Mutating a minibinder against a Saccharibacillus N-acetyltransferase

The target is an N-acetyltransferase from Saccharibacillus: MANIEQQEQSFVMTEDGKEVGKVTYMPREDGVWMIDHTFVAESMRGQHAGEKLVGKVVEAARENGVKIDPVCPFAAALFERKEEYNDVWQRD

The starting binder is: SLQRLLEIFKNAPFPAEFMVETIGDIADEVDESNIDEVYEVFFKASETEEDKKIIKELFKKLKEEGLTPEKMRKVAEEVYKEPFQ

Structure prediction before any mutation:
């Protein structure tokens, strides 16, 4: 069973002691968090791993009262799909 | 929006799993008038030959079953469960 743990400016998914996914974010000068990289191992196909990882960043942004700029293509596409992320989505 | 998603898919590769899931979320925006364009974008965004096969089968089933949102979501769920590798 995969677990997601928050680290400094990232969430890391591990399974059996191995990293199988990771999302990173960086604060901009204005405090908005840029999601700049999303990785999911092929072994995690069919488990919604990328969505779960980005969802953790969204939860953290809500808790901290900040907005998200989904820079990486995966996060950008996910934000376009999911209306429930609109509350934290920093658009142009 | 469908148009914005298509632009994203044109500029980066995506795994088939993500694109199959996307059908469920955009089902209300896909119909006979745009499905061939959606297919072309999804197919070109596929990373591997295996993923291209999955996308080809997905759109074949979508056209066979019909392009109502309910039917498209059902097809996406069926393809999502198919084996990978």
């Amino acid at each position: 069973m995969a677990n997601i743990e928050q680290q400094e400016q990232s969430f890391v998914m591990t399974e059996d002691g191995k990293e199988v996914g990771k999302v990173t974010y960086m604060p901009r000068e204005d405090g908005v968090w840029m999601i700049d990289h999303t990785f999911v191992a092929e072994s995690m196909r069919g488990q919604h791993a990328g969505e779960k990882l980005v969802g953790k960043v969204v939860e953290a942004a809500r808790e901290n009262g900040v907005k998200i700029d989904p820079v990486c293509p995966f996060a950008a596409a996910l934000f376009e799909r999911k209306e429930e992320y609109n509350d934290v989505w920093q658009r142009d | 929006s469908l148009q914005r998603l298509l632009e994203i898919f044109k500029n980066a590769p995506f795994p088939a799993e993500f694109m199959v899931e996307t059908i469920g979320d955009i089902a209300d925006e896909v119909d006979e008038s745009n499905i061939d364009e959606v297919y072309e974008v999804f197919f070109k965004a596929s990373e591997t030959e295996e993923d291209k096969k999955i996308i080809k089968e997905l759109f074949k089933k979508l056209k066979e079953e019909g392009l109502t949102p309910e039917k498209m979501r059902k097809v996406a769920e069926e393809v999502y469960k198919e084996p990978f590798q």

All structures and effects of mutations here are computed predictions, not measurements.

Binder E21 hydrogen-bonds to target H48 and forms a salt bridge with target R81, but lies near the target's like-charged E51. Does E21->G damage the interface? Yes, predicted binding suffers badly, and the binder cannot be placed reliably. Losing both polar links, or loosening helix 2 with glycine, may be more than the starting design can absorb.

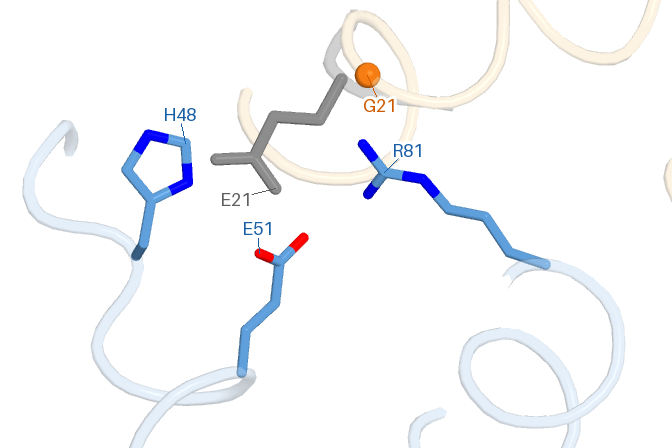
E21->G near target H48, E51 and R81, with the old side chain gray, the new one orange and target residues blue. Here and below, any dashes link polar atoms that lie close in one sampled model; the text follows the consensus of the predictions, so the two can differ.

Binder E17, in helix 2, hydrogen-bonds to the backbone of target G46 and H48. How would E17->D change the interaction? It is predicted to strengthen it, and this becomes the incumbent, the best design so far. D17 keeps the G46 bond and forms a salt bridge with target R45, while binder Y80 gains bonds to the backbone of target Q47 and H48. The shorter acid probably fits this loop better.

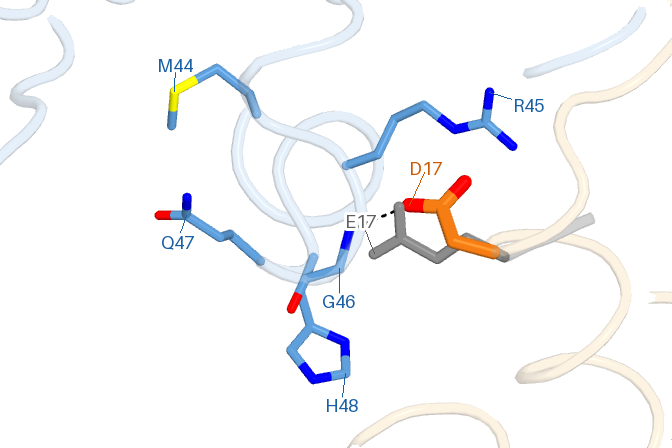
E17->D beside target R45, G46, Q47 and H48.

Binder S33 sits in a loop with no lasting target contact. Will the target be bound less tightly after S33->K? No, predicted binding is about equally tight, so the incumbent stays. The lysine also finds no partner, which probably explains the tie.

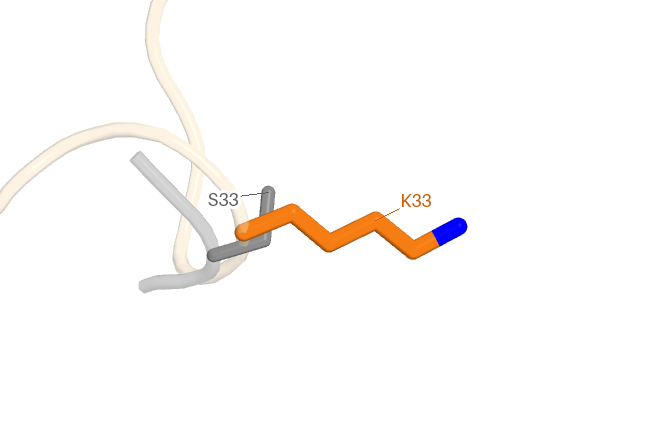
S33->K, with no target residue close enough to draw.

Binder S1 makes a backbone hydrogen bond with target E80, binder N11 has no partner, and binder D17 holds target R45 and G46. Is the S1->D/N11->K/D17->E version better than the incumbent? No, it is predicted to be a far poorer binder. No dependable bound structure emerges. Undoing D17 and placing an acid near E80 could both hurt, but this trial cannot separate the mutations.

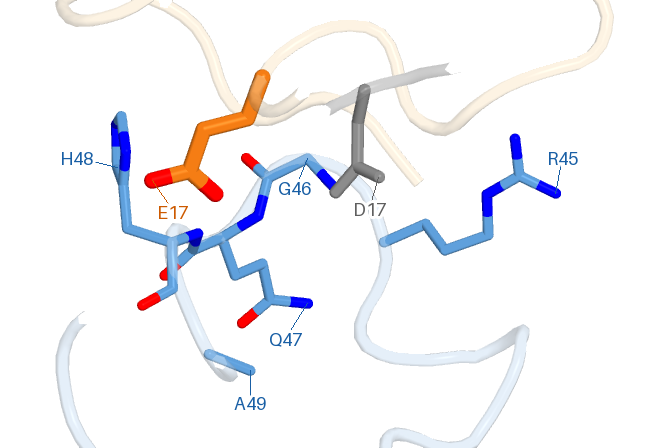
D17->E, laid onto the earlier design's pose, beside target R45, G46, Q47 and H48.

Binder E82, in helix 5, does not engage the target. How does E82->K change binding? It leaves predicted binding about as is and is not kept. K82 makes no contact either, so the charge reversal presumably goes unfelt.

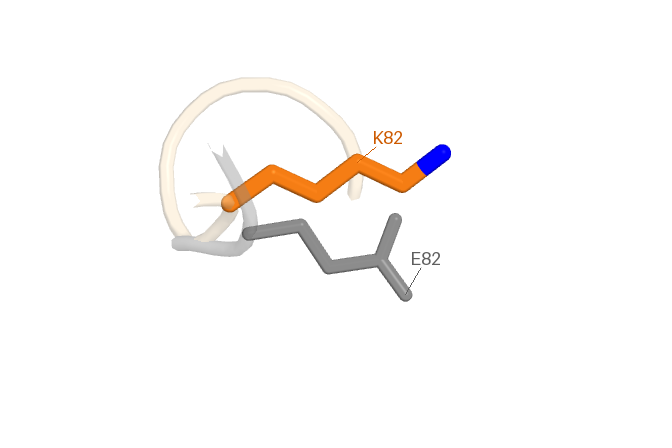
E82->K, with no target residue within drawing range.

Binder A16 grazes target R45, binder D51 forms a salt bridge with that arginine, and binder Y80 bonds to the target backbone from G46 to H48. Does A16->L/D51->I/Y80->H damage the interface? Yes, predicted binding suffers severely. The binder's placement becomes uncertain. Removing an acid and shortening the tyrosine may release this target loop, though no single mutation can be blamed.

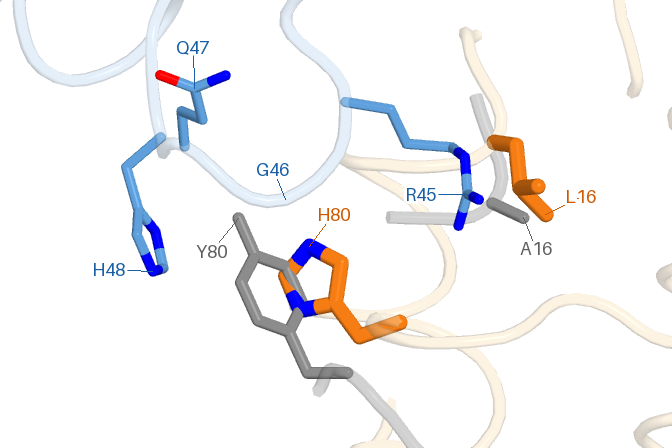
Y80->H and A16->L beside target R45, G46, Q47 and H48.

Binder P83, in helix 5, has no stable contact with the target. How would P83->Y change the interaction? It is expected to strengthen it, and Y83 joins the incumbent. Contacts do not explain the gain: Y83 makes none, and binder Y80 loses its bonds to the backbone of target Q47 and H48. Replacing proline may steady the helix.

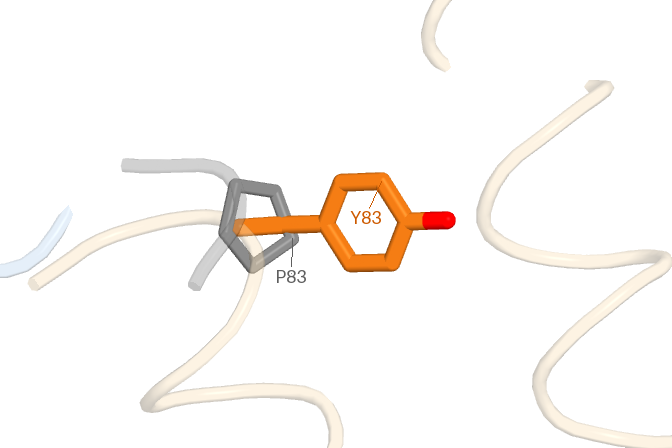
P83->Y, with no target residue near enough to show.

In the incumbent, E21 still links target H48 and R81 and lies near target E51. Will the target be bound less tightly after E21->G this time? No, it is modelled as about equally tight, and E21 stays. G21 makes a backbone hydrogen bond with R81. With D17 and Y83 present, the binder apparently depends less on this side chain.

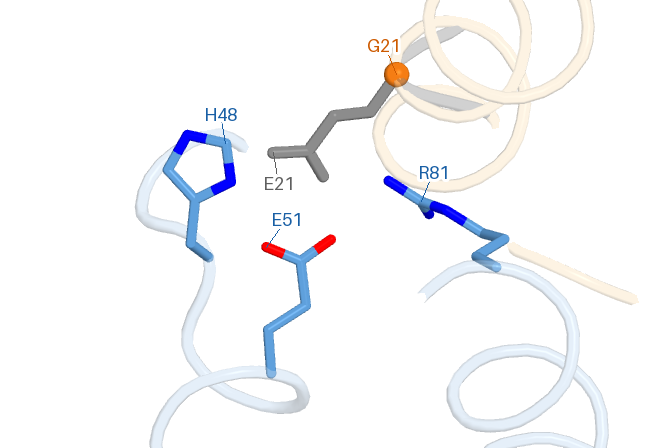
E21->G beside target H48, E51 and R81.

Binder K10 has no partner, binder P15 brushes target R45, and binder E21 links target H48 and R81. Is K10->E/P15->S/E21->G better than the incumbent? No, it is predicted to be much poorer. Binder S15 and E47 engage R45, and G21 bonds to R81 through its backbone. However, binder S1 and T22 lose their bonds to target E80 and R81, and binder Y80 stops resting on H48. Since E21->G alone is tolerated, the cost probably comes from the other mutations or the combination.

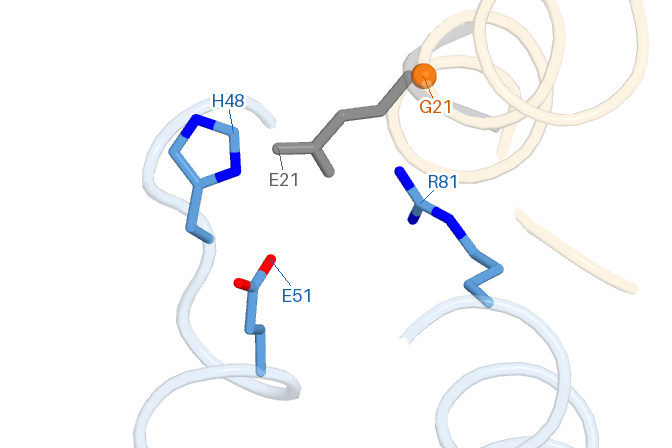
E21->G from the triple mutant, with target H48, E51 and R81.

Binder I8, in helix 1, nestles against target P73, A76 and A77. How does I8->H change binding? It erodes predicted binding. H8 keeps both alanines but loses P73, suggesting that a flat, polar ring suits this nonpolar patch less well than a branched hydrocarbon.

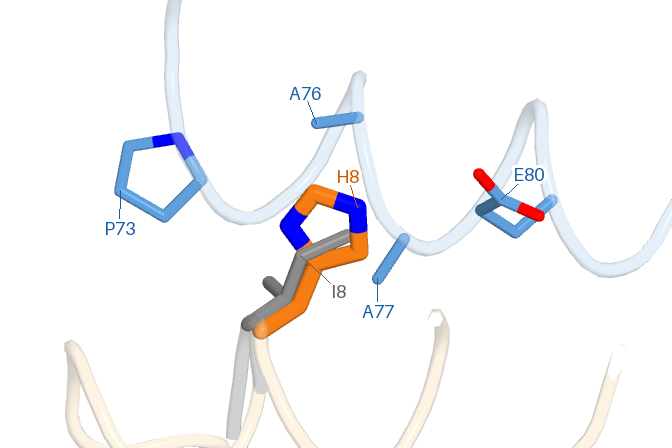
I8->H beside target P73, A76, A77 and E80.

Binder D17 leans on target R45 and bonds to the backbone of target G46. Does D17->E alone damage the interface? Yes, binding is predicted to suffer. E17 keeps G46 but leaves R45, although binder Y80 gains a bond to target H48. The charge is unchanged, so side-chain length is the likely cause.

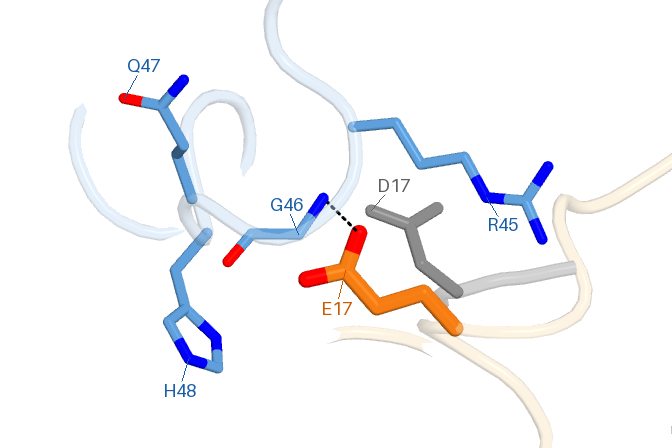
D17->E beside target R45, G46, Q47 and H48.

How would I8->R, at the binder position covering target P73, A76 and A77, change the interaction? It is predicted to weaken it. R8 gains a salt bridge with target E80 but loses P73. Binder F14 also leaves target F74, and binder S1 and T22 lose their hydrogen bonds to the target. A new charge pair apparently cannot replace the nonpolar fit.

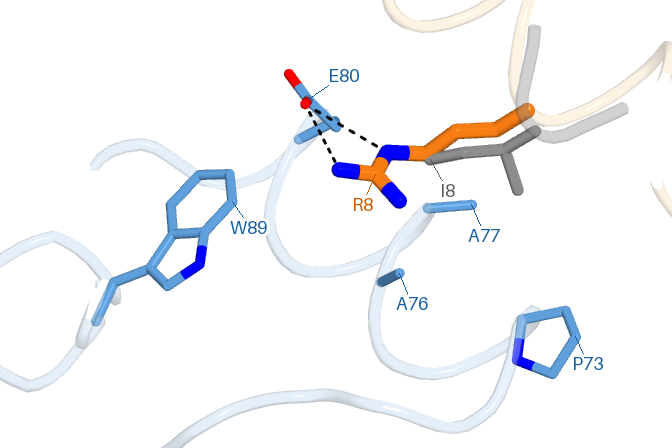
I8->R beside target P73, A76, A77, E80 and W89.

Binder T22, in helix 2, touches and hydrogen-bonds to target R81. Will the target be bound less tightly after T22->F? Yes, less tightly, according to the prediction. F22 reaches target A77 and R81 without the hydrogen bond, while binder L5 and F14 lose A77 and binder S1 loses its bond to target E80. The bulky ring may crowd out its neighbors.

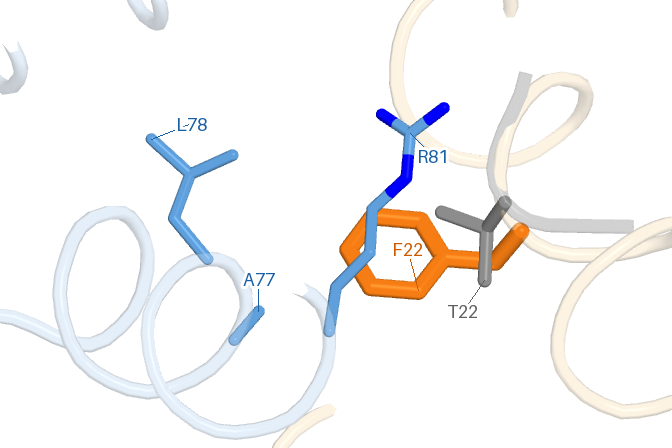
T22->F beside target A77, L78 and R81.

Binder L5 touches target A77 and R81, binder F18 spans target F74, A77, L78 and R81, and binder Q85 skims target G46. Is L5->I/F18->M/Q85->N better than the incumbent? No, it is expected to bind far more poorly. M18 retains only F74 and A77, I5 trades A77 for target E80, and N85 still skims G46. Losing the broad aromatic contact is a plausible cause, but it is not tested alone.

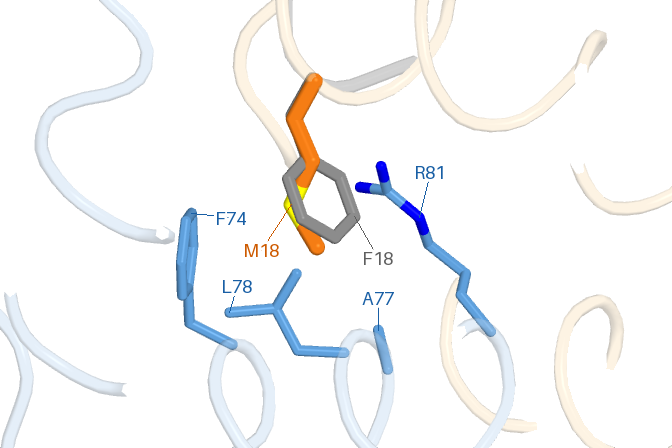
F18->M beside target F74, A77, L78 and R81.

Binder S1 and T22 hydrogen-bond to target E80 and R81, respectively, and binder A16 just reaches target R45. How does S1->N/A16->R/T22->E change binding? It sharply erodes predicted binding. There is no trustworthy complex from which to read contacts. R16 might repel R45, and E22 might be too long for its site, but both are guesses.

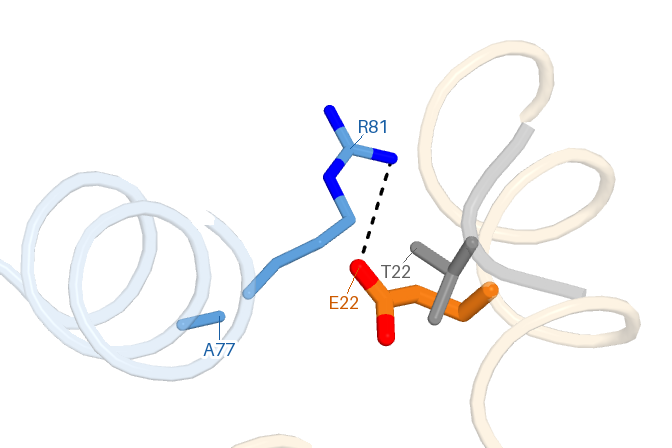
T22->E beside target A77 and R81.

Binder P15 brushes target R45, binder D31 has no partner, and binder F84 lightly meets target R45 and G46. Does P15->S/D31->N/F84->Y damage the interface? No, predicted binding benefits, and all three mutations enter the incumbent. S15 settles against R45, Y84 lies against R45 and G46, and binder E47 gains a salt bridge with R45. N31 makes no contact. Closer enclosure of the arginine may explain the gain, though the credit cannot be divided.

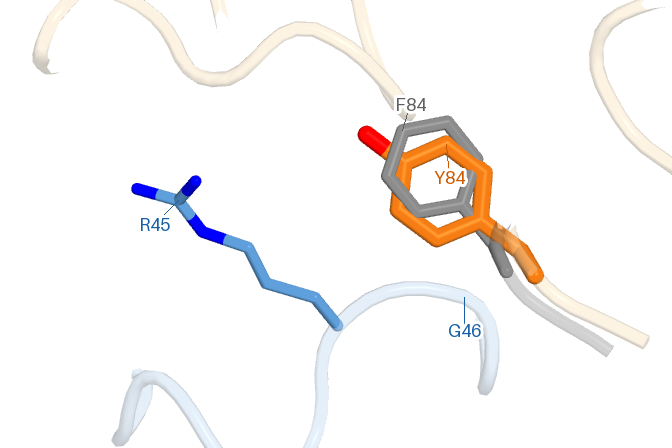
F84->Y beside target R45 and G46.

Binder K61, in helix 4, makes no lasting target contact. How would K61->R change the interaction? It is predicted to change little, so K61 stays. Arginine preserves the charge and also finds no partner, which is probably why.

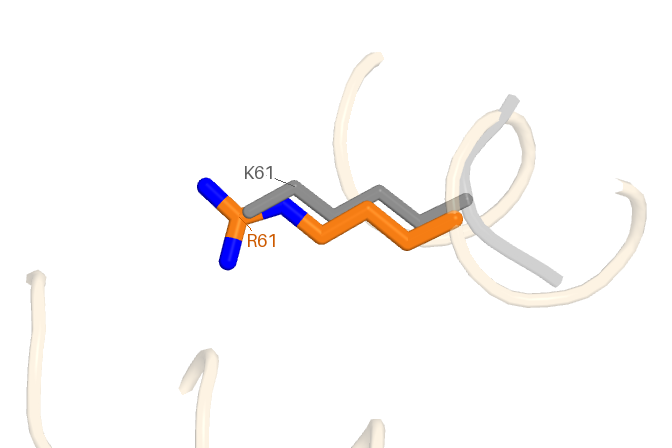
K61->R, with no target residue close enough to appear.

Binder E21 now hydrogen-bonds to target H48 and lies near target E51, without a salt bridge to target R81. Will the target be bound less tightly after E21->D? No, computed binding is about equal, and the incumbent stands. D21 keeps the H48 bond and avoids E51, suggesting that this repulsion costs little.

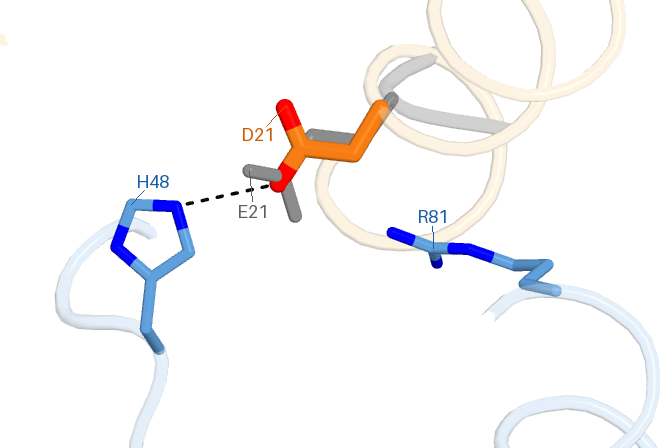
E21->D beside target H48 and R81.

Binder A12 rests on target P73, while binder D17 and Y84 both meet target R45 and G46. Is A12->G/D17->E/Y84->F better than the incumbent? No, it is predicted to be far poorer. G12 loses P73, E17 trades R45 for the backbone of target H48, and F84 loses G46. Binder S15 and E47 also release R45, and binder F14 leaves target F74, although binder E21 regains target R81. D17->E hurts on its own in an earlier trial and probably contributes here, while the others' shares are unknown.

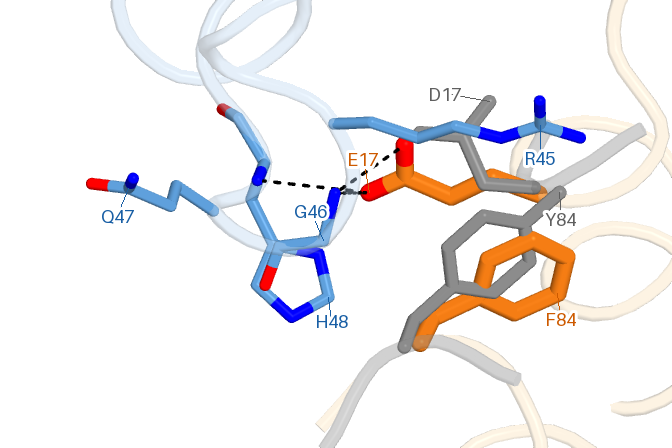
D17->E and Y84->F beside target R45, G46, Q47 and H48.

The best design overall carries P15->S/E17->D/D31->N/P83->Y/F84->Y. Its interface is modelled with confidence, and it is predicted to bind far better than the start. Its sequence is: SLQRLLEIFKNAPFSADFMVETIGDIADEVNESNIDEVYEVFFKASETEEDKKIIKELFKKLKEEGLTPEKMRKVAEEVYKEYYQ

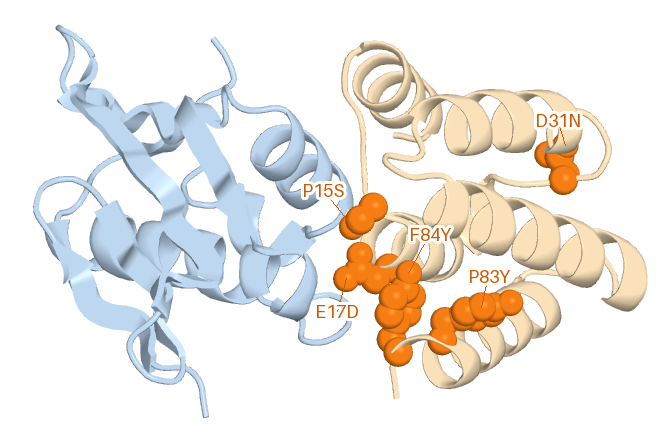
The final complex, with the target pale blue, the binder pale orange and side chains that differ from the start as orange spheres.

The predictions favor a binder that covers two target surfaces. On the target helix from P73 to R81, they favor nonpolar side chains at binder L5, I8, A12, F14 and F18, bordered by a small hydrogen-bonding T22 and an acidic D25 facing R81. On the target loop from R45 to H48, they favor the short acid D17, with binder S15, Y84 and the acids E47 and D51 gathered around R45, and binder Y80 against target G46 and H48. Tyrosine is preferred to proline at binder position 83 despite making no contact.

The predictions argue against histidine or arginine at binder position 8, glutamate at 17 and a bulky ring at 22. Either acid serves at 21, where glycine is tolerated in only one of the backgrounds tried. The substitutions at binder positions 33, 61 and 82, all outside the interface, bring no predicted gain.